# Minibinder design review: a DUF2808 domain-containing protein

The target is a DUF2808 domain-containing protein from Cyanobacteriota.

Target sequence: MKKLIYTVTFTLFLASSVTTAWAKNPNDAKFSHLGNSAAVPNIARIPDATHKFDVHVQGKALSELAIDLPEGISINKGIEVQNKLGQKIPTTVSINNKKATVAFSEPIVPGTTISIRMKVVNTPDYKETWHYPVSVKKVGMKEAIPLGLARIQTYGG

Starting binder: GESEEEYYQRLVAKIIRAVEAEVEALEKKAERRSSSYRRWVEKQKRFLKYMKEDKDNDPEALLEWYVNFVQALAQ

Every structure and binding outcome here comes from computation, not experiment.

## Step 1: position 36

With tyrosine in place of Ser36, in the binder's second helix, predicted binding is improved. Serine hydrogen-bonds to the backbone of target His131 and lies against His131 and Pro133. Tyrosine also hydrogen-bonds to His131 and packs against it, but reaches target Leu149 instead of Pro133. The ring probably helps by covering more of these strands, and it joins the working design.

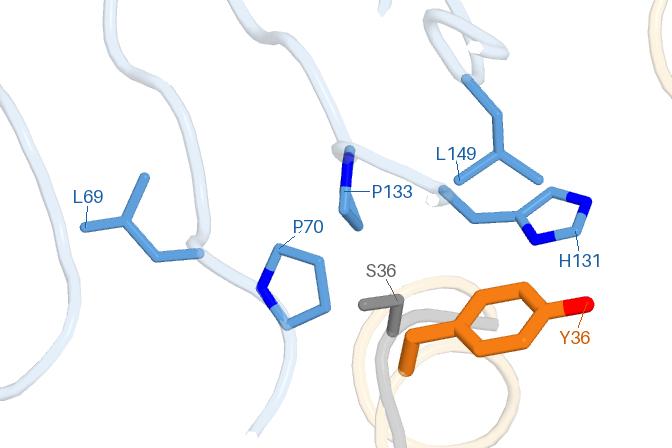
Tyrosine (new, orange) in place of binder Ser36 (old, gray), with target His131, Pro133 and Leu149 in blue. Throughout, dashed lines are the polar contacts of just the one model drawn; the text counts only contacts that most of the models share.

## Step 2: positions 56 and 63

Isoleucine in place of Asp56, together with glutamine in place of Leu63, comes out far behind in the prediction. The complex can no longer be modelled with confidence. Asp56 is a loop residue without lasting target contact, whereas Leu63, in the third helix, rests against target Phe10 and Phe31. A polar amide seems a poor match for those rings, though the pairing leaves the cause open.

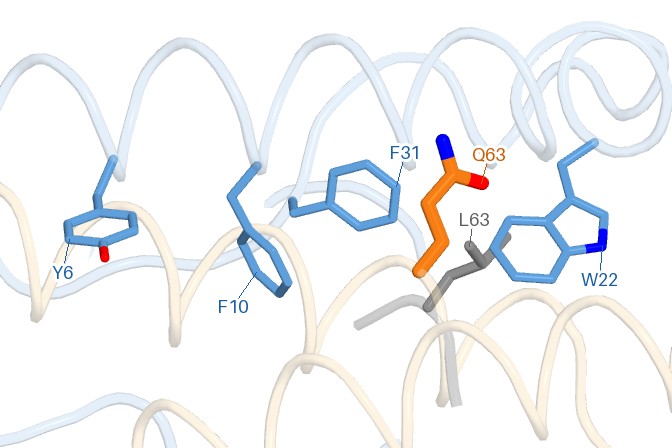
Glutamine in place of binder Leu63, with target Tyr6, Phe10, Trp22 and Phe31.

## Step 3: positions 4 and 62

A variant with proline in place of Glu4 and histidine in place of Leu62 scores far below the working design. No reliable binding arrangement emerges. Glu4, in the first helix, only grazes target Leu4, and Leu62, in the third, has no consistent partner on the target. The contacts do not explain the loss; either substitution might disturb the binder's own fold.

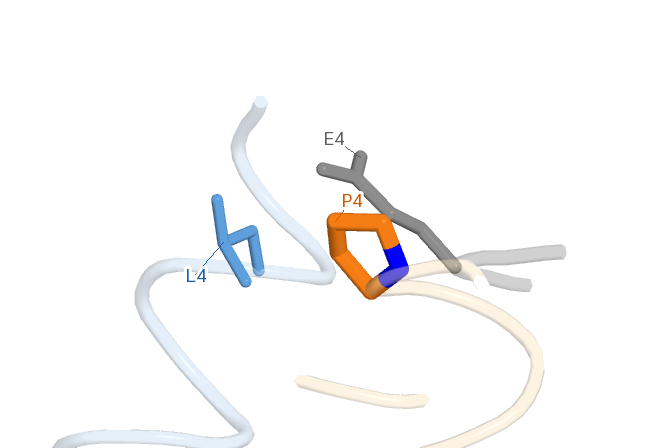
Proline in place of binder Glu4, overlaid on the earlier design's pose near target Leu4.

## Step 4: positions 36 and 64

Predicted binding is greatly reduced with phenylalanine in place of Tyr36 and arginine in place of Glu64. The binder's placement becomes uncertain. Glu64, in the third helix, packs against target Phe31, Ser32 and Ile145, hydrogen-bonds to the Ser32 backbone and forms a salt bridge with Lys138. Arginine would bring a positive charge toward that lysine, while phenylalanine removes the hydroxyl available to target His131. The charge reversal looks more damaging, but the effects are not separated.

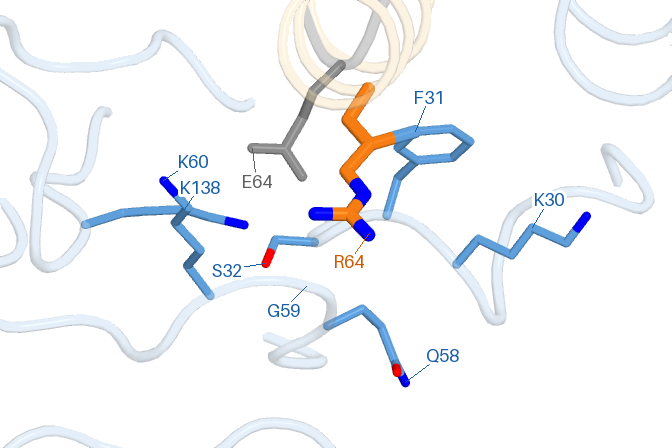
Arginine in place of binder Glu64, with target residues including Phe31, Ser32 and Lys138.

## Step 5: position 63

Glutamate in place of Leu63 comes out behind in the prediction. It gains a salt bridge with target Lys30 and still touches Phe31, but gives up Phe10. Neighboring binder Glu64 loses its packing and backbone hydrogen bond with target Ser32, and binder Asn68 loses target Trp22. The new charge pair apparently cannot repay the loss of hydrophobic packing and the disturbance around it.

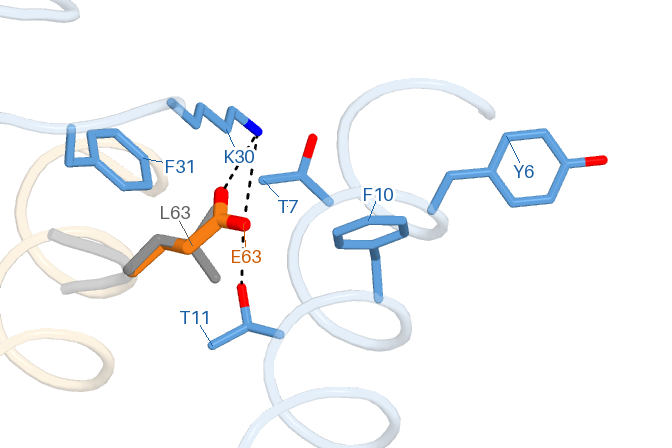
Glutamate in place of binder Leu63, with target Phe10, Lys30 and Phe31 among the residues drawn.

## Step 6: position 46

Given glutamine in place of Arg46, the binder scores far below the working design. The prediction settles on no dependable complex. From the second helix, arginine lies against target Glu143 and forms a salt bridge with it. Glutamine is shorter and neutral, so the result suggests that this acidic loop residue needs a positive partner with enough reach.

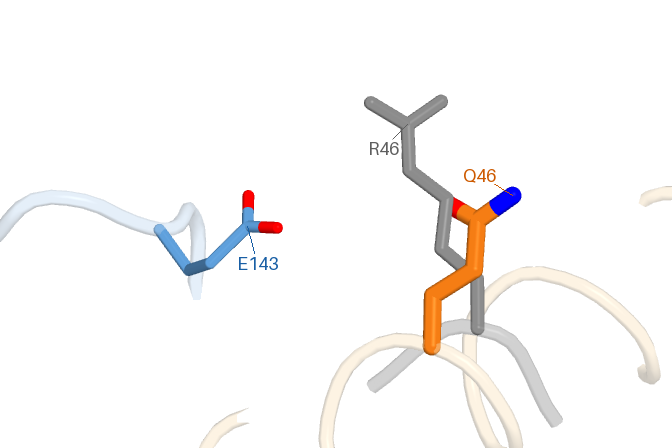
Glutamine in place of binder Arg46, beside target Glu143.

## Step 7: position 61

Serine in place of Ala61 sharply reduces predicted binding. The model cannot position this variant confidently. Alanine, early in the third helix, sets its methyl group against target Met141. Serine may place a hydroxyl where it has no partner, and it favors helices less, although the lone alanine contact hardly accounts for so large a drop.

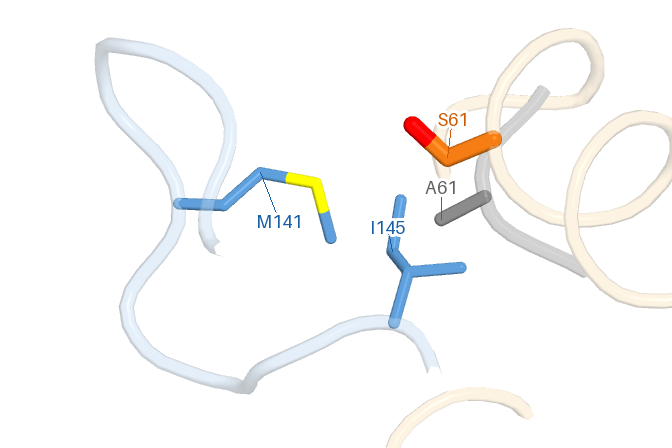
Serine in place of binder Ala61, near target Met141 and Ile145.

## Step 8: position 71

With lysine in place of Gln71, the design comes out ahead in the prediction. Glutamine, late in the third helix, packs against target Thr19 and Trp22; lysine instead forms a salt bridge with Asp28. The binder shifts, its Val67 trading target Val18 for Asn27. Binder Leu11 loses target Thr7, and binder Tyr36 loses its hydrogen bond to target His131. The charge pairing plausibly outweighs these losses, though the shift may also contribute. Lys71 is carried forward.

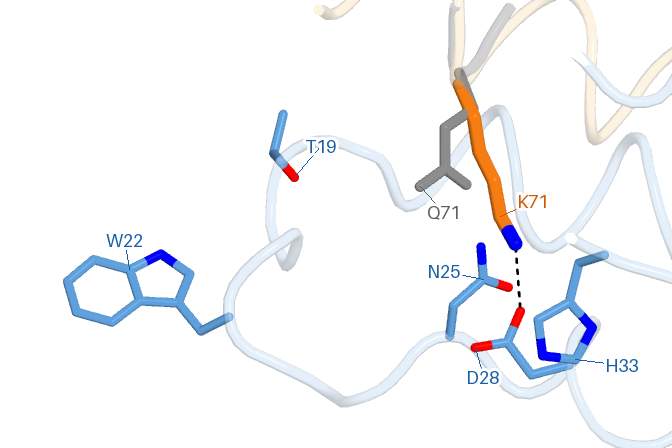
Lysine in place of binder Gln71, with target residues including Thr19, Trp22 and Asp28.

## Step 9: positions 56 and 59

Valine in place of Asp56, combined with leucine in place of Pro59, scores above the working design. Neither the loop position, 56, nor the third-helix position, 59, holds a steady target contact before or after. The binder moves, however: its Tyr50 gains a hydrogen bond to the backbone of target Lys142, and its Asp54 a salt bridge with the same lysine, while its Phe47 leaves target Ala144.

The benefit is probably indirect, perhaps through a reshaped connection between the helices. Neither substitution can be credited alone, and both are kept.

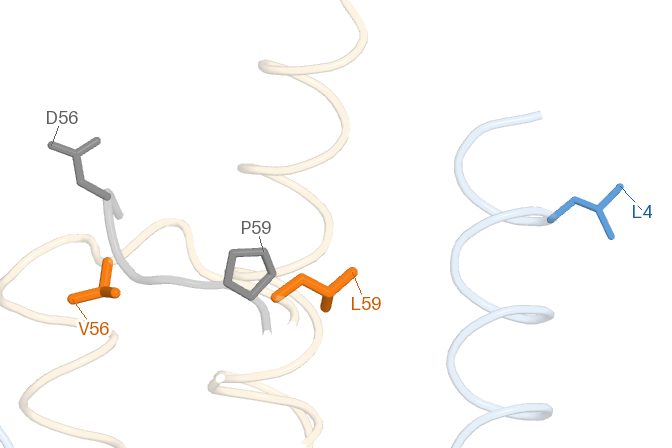
Valine in place of binder Asp56 and leucine in place of Pro59, with target Leu4.

## Step 10: position 61

Phenylalanine in place of Ala61 falls far behind in the prediction. No trustworthy complex is obtained. The ring could in principle pack against target Met141 as alanine does, but there may be no room for it. Taken with the serine result, this suggests a site suited to a side chain both small and nonpolar.

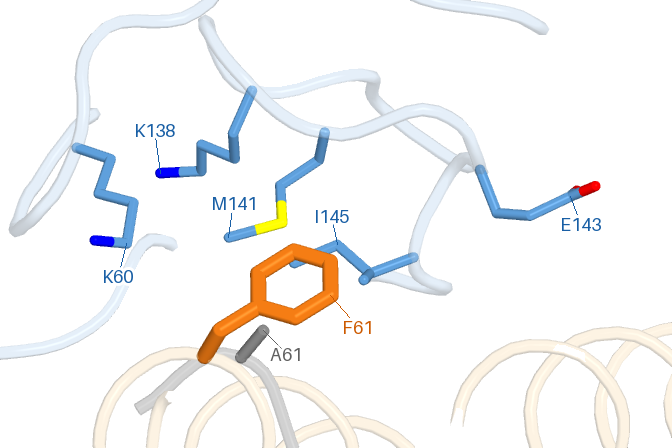
Phenylalanine in place of binder Ala61, with target Lys138, Met141 and Ile145 among its surroundings.

## Step 11: positions 14 and 40

With arginine in place of Lys14 and aspartate in place of Trp40, predicted binding drops steeply. Where the binder sits is left unresolved. Lys14, in the first helix, makes no persistent target contact, and arginine preserves its charge. Trp40, in the second, covers target Gly148 and Leu149. Putting a short, charged group on that nonpolar patch is the likelier cause, but it is not tested alone.

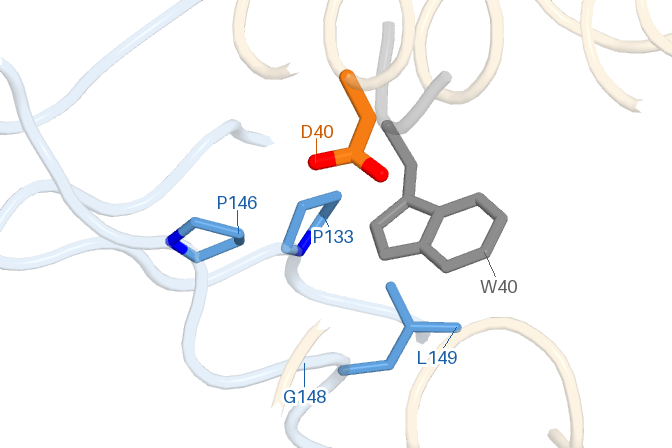
Aspartate in place of binder Trp40, facing target Pro133, Pro146, Gly148 and Leu149.

## Step 12: position 36

Serine in place of Tyr36, restoring the starting residue, scores below the working design. It regains the hydrogen bond to the target His131 backbone and the contact with Pro133, but cannot reach Leu149. Binder Tyr50 and Asp54 also lose their polar links to target Lys142. Since tyrosine no longer hydrogen-bonds to His131 in the working design, its advantage seems to lie in ring packing.

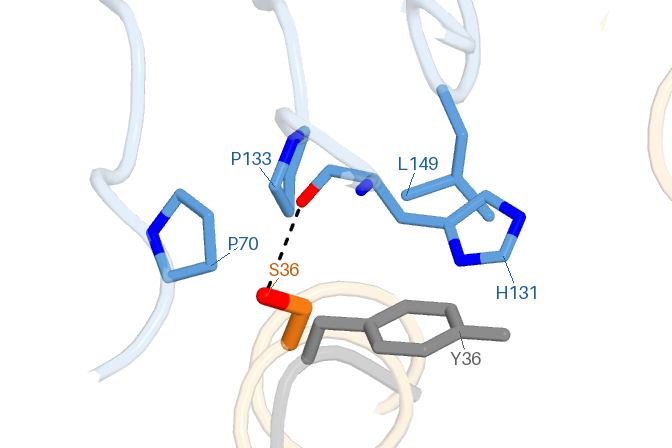
Serine in place of binder Tyr36, with target Pro70, His131, Pro133 and Leu149.

## Step 13: position 64

Aspartate in place of Glu64 leaves predicted binding much reduced. It keeps the salt bridge to target Lys138, the hydrogen bond to the Ser32 backbone, and contact with Phe31 and Ile145. Packing against Ser32 and a further hydrogen bond to it disappear. The binder also shifts, losing the packing of its Lys43 against target Asp68 and the hydrogen bond from its Tyr50 to target Lys142. Charge alone appears insufficient: glutamate's extra methylene may let it reach its partners without displacing the binder.

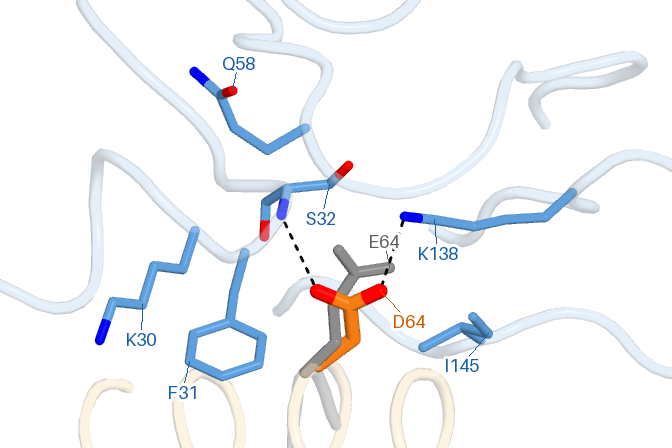
Aspartate in place of binder Glu64, with target residues including Phe31, Ser32, Lys138 and Ile145.

## Step 14: positions 40 and 44

Phenylalanine in place of Trp40 and serine in place of Gln44 together come out behind in the prediction. Both sit in the second helix. The smaller ring keeps target Gly148 and picks up Pro146 but loses Leu149, while serine scarcely reaches Pro146, against which glutamine packs.

As the binder shifts, its Tyr36 gains target Pro133 and its Val67 trades target Asn27 for Trp22. Binder Arg39 loses its hydrogen bond to target Leu69, and binder Lys43 its packing against target Asp68. Thinner coverage of the strand is a plausible cause, with each substitution's share unknown.

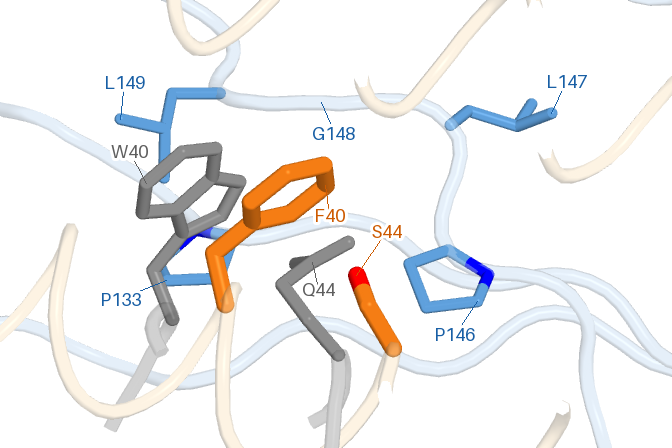
Phenylalanine in place of binder Trp40 and serine in place of Gln44, near target Pro146, Gly148 and Leu149.

## Step 15: position 39

With lysine in place of Arg39, predicted binding is essentially unchanged. Arginine, in the second helix, packs against target Asp68, forms a salt bridge with it and hydrogen-bonds to the backbones of Leu69 and Lys98. Lysine retains only the packing. Those polar links therefore seem dispensable, at least while the side chain stays long and positive. The working design keeps arginine.

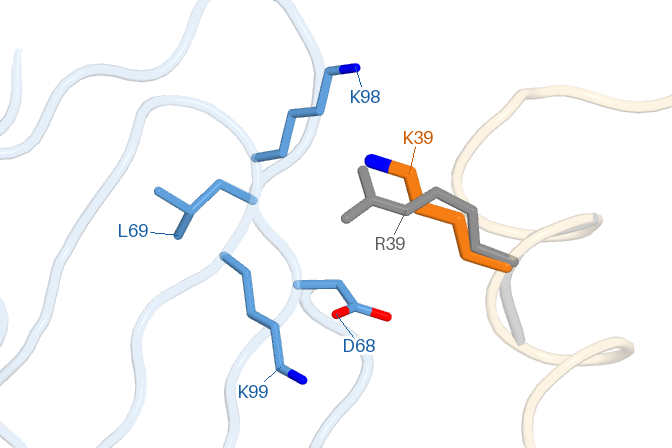
Lysine in place of binder Arg39, with target Asp68, Leu69, Lys98 and Lys99.

## Step 16: position 65

Phenylalanine in place of Trp65 scores about level with the working design. From the third helix, either ring packs against target Pro146, which suggests that the smaller one suffices. Elsewhere, binder Tyr8 gains target Met1 and Ile5, binder Leu59 gains target Val8, and binder Asp54 loses its salt bridge with target Lys142. Tryptophan stays.

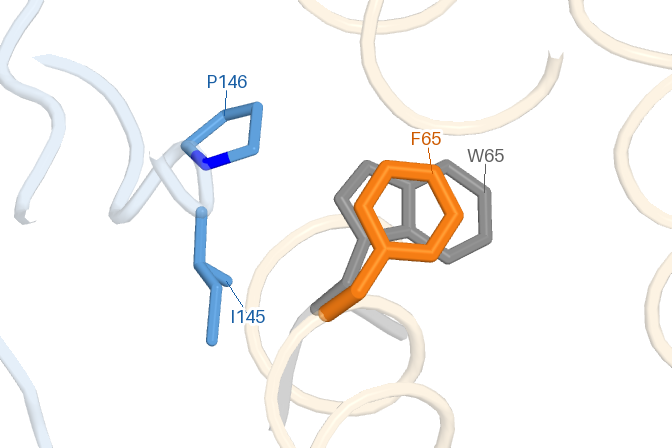
Phenylalanine in place of binder Trp65, beside target Ile145 and Pro146.

## The resulting design

The best design is the one from step 9, carrying Tyr36, Val56, Leu59 and Lys71. It comes out far ahead of the starting binder in the prediction, and its interface is modelled with confidence.

Final binder: GESEEEYYQRLVAKIIRAVEAEVEALEKKAERRSSYYRRWVEKQKRFLKYMKEDKVNDLEALLEWYVNFVKALAQ

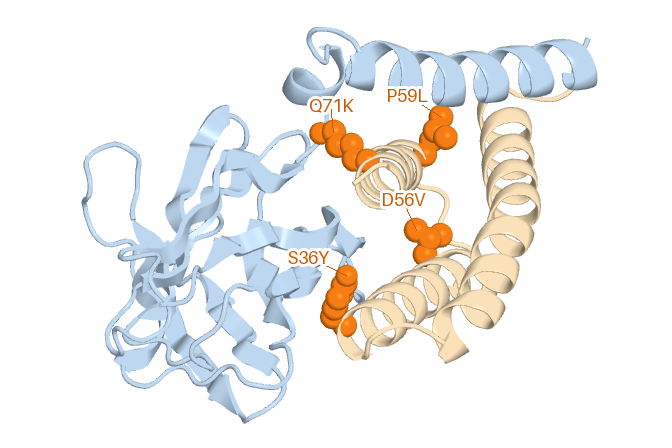
The final complex, with the target pale blue, the binder pale orange and side chains that differ from the start as orange spheres.

## What this target wants

The predictions favor aromatic coverage of the target's strands: binder Tyr36 against His131 and Leu149, Trp40 over Gly148 and Leu149, and tryptophan or phenylalanine at 65 against Pro146. The case for Trp40 rests on paired substitutions. Binder Phe47 also packs against target Ile145 and Pro146 but is never varied. Leucine is favored at 63, against target Phe31 and, in the final model, Phe13, and alanine at 61, against target Met141.

Among charged residues, the predictions favor binder Glu64 at target Ser32 and Lys138, Arg46 at target Glu143, and Lys71 at target Asp28. Position 39 accepts arginine or lysine. Val56 and Leu59 are best kept as a pair, since they accompany the links from binder Tyr50 and Asp54 to target Lys142.

The computed results argue against shortening Glu64, neutralizing Arg46, putting polarity or bulk at 61, putting an acid at 63, or returning position 36 to serine. With less certainty, they also discourage a positive charge at 64 and a smaller or charged side chain at 40.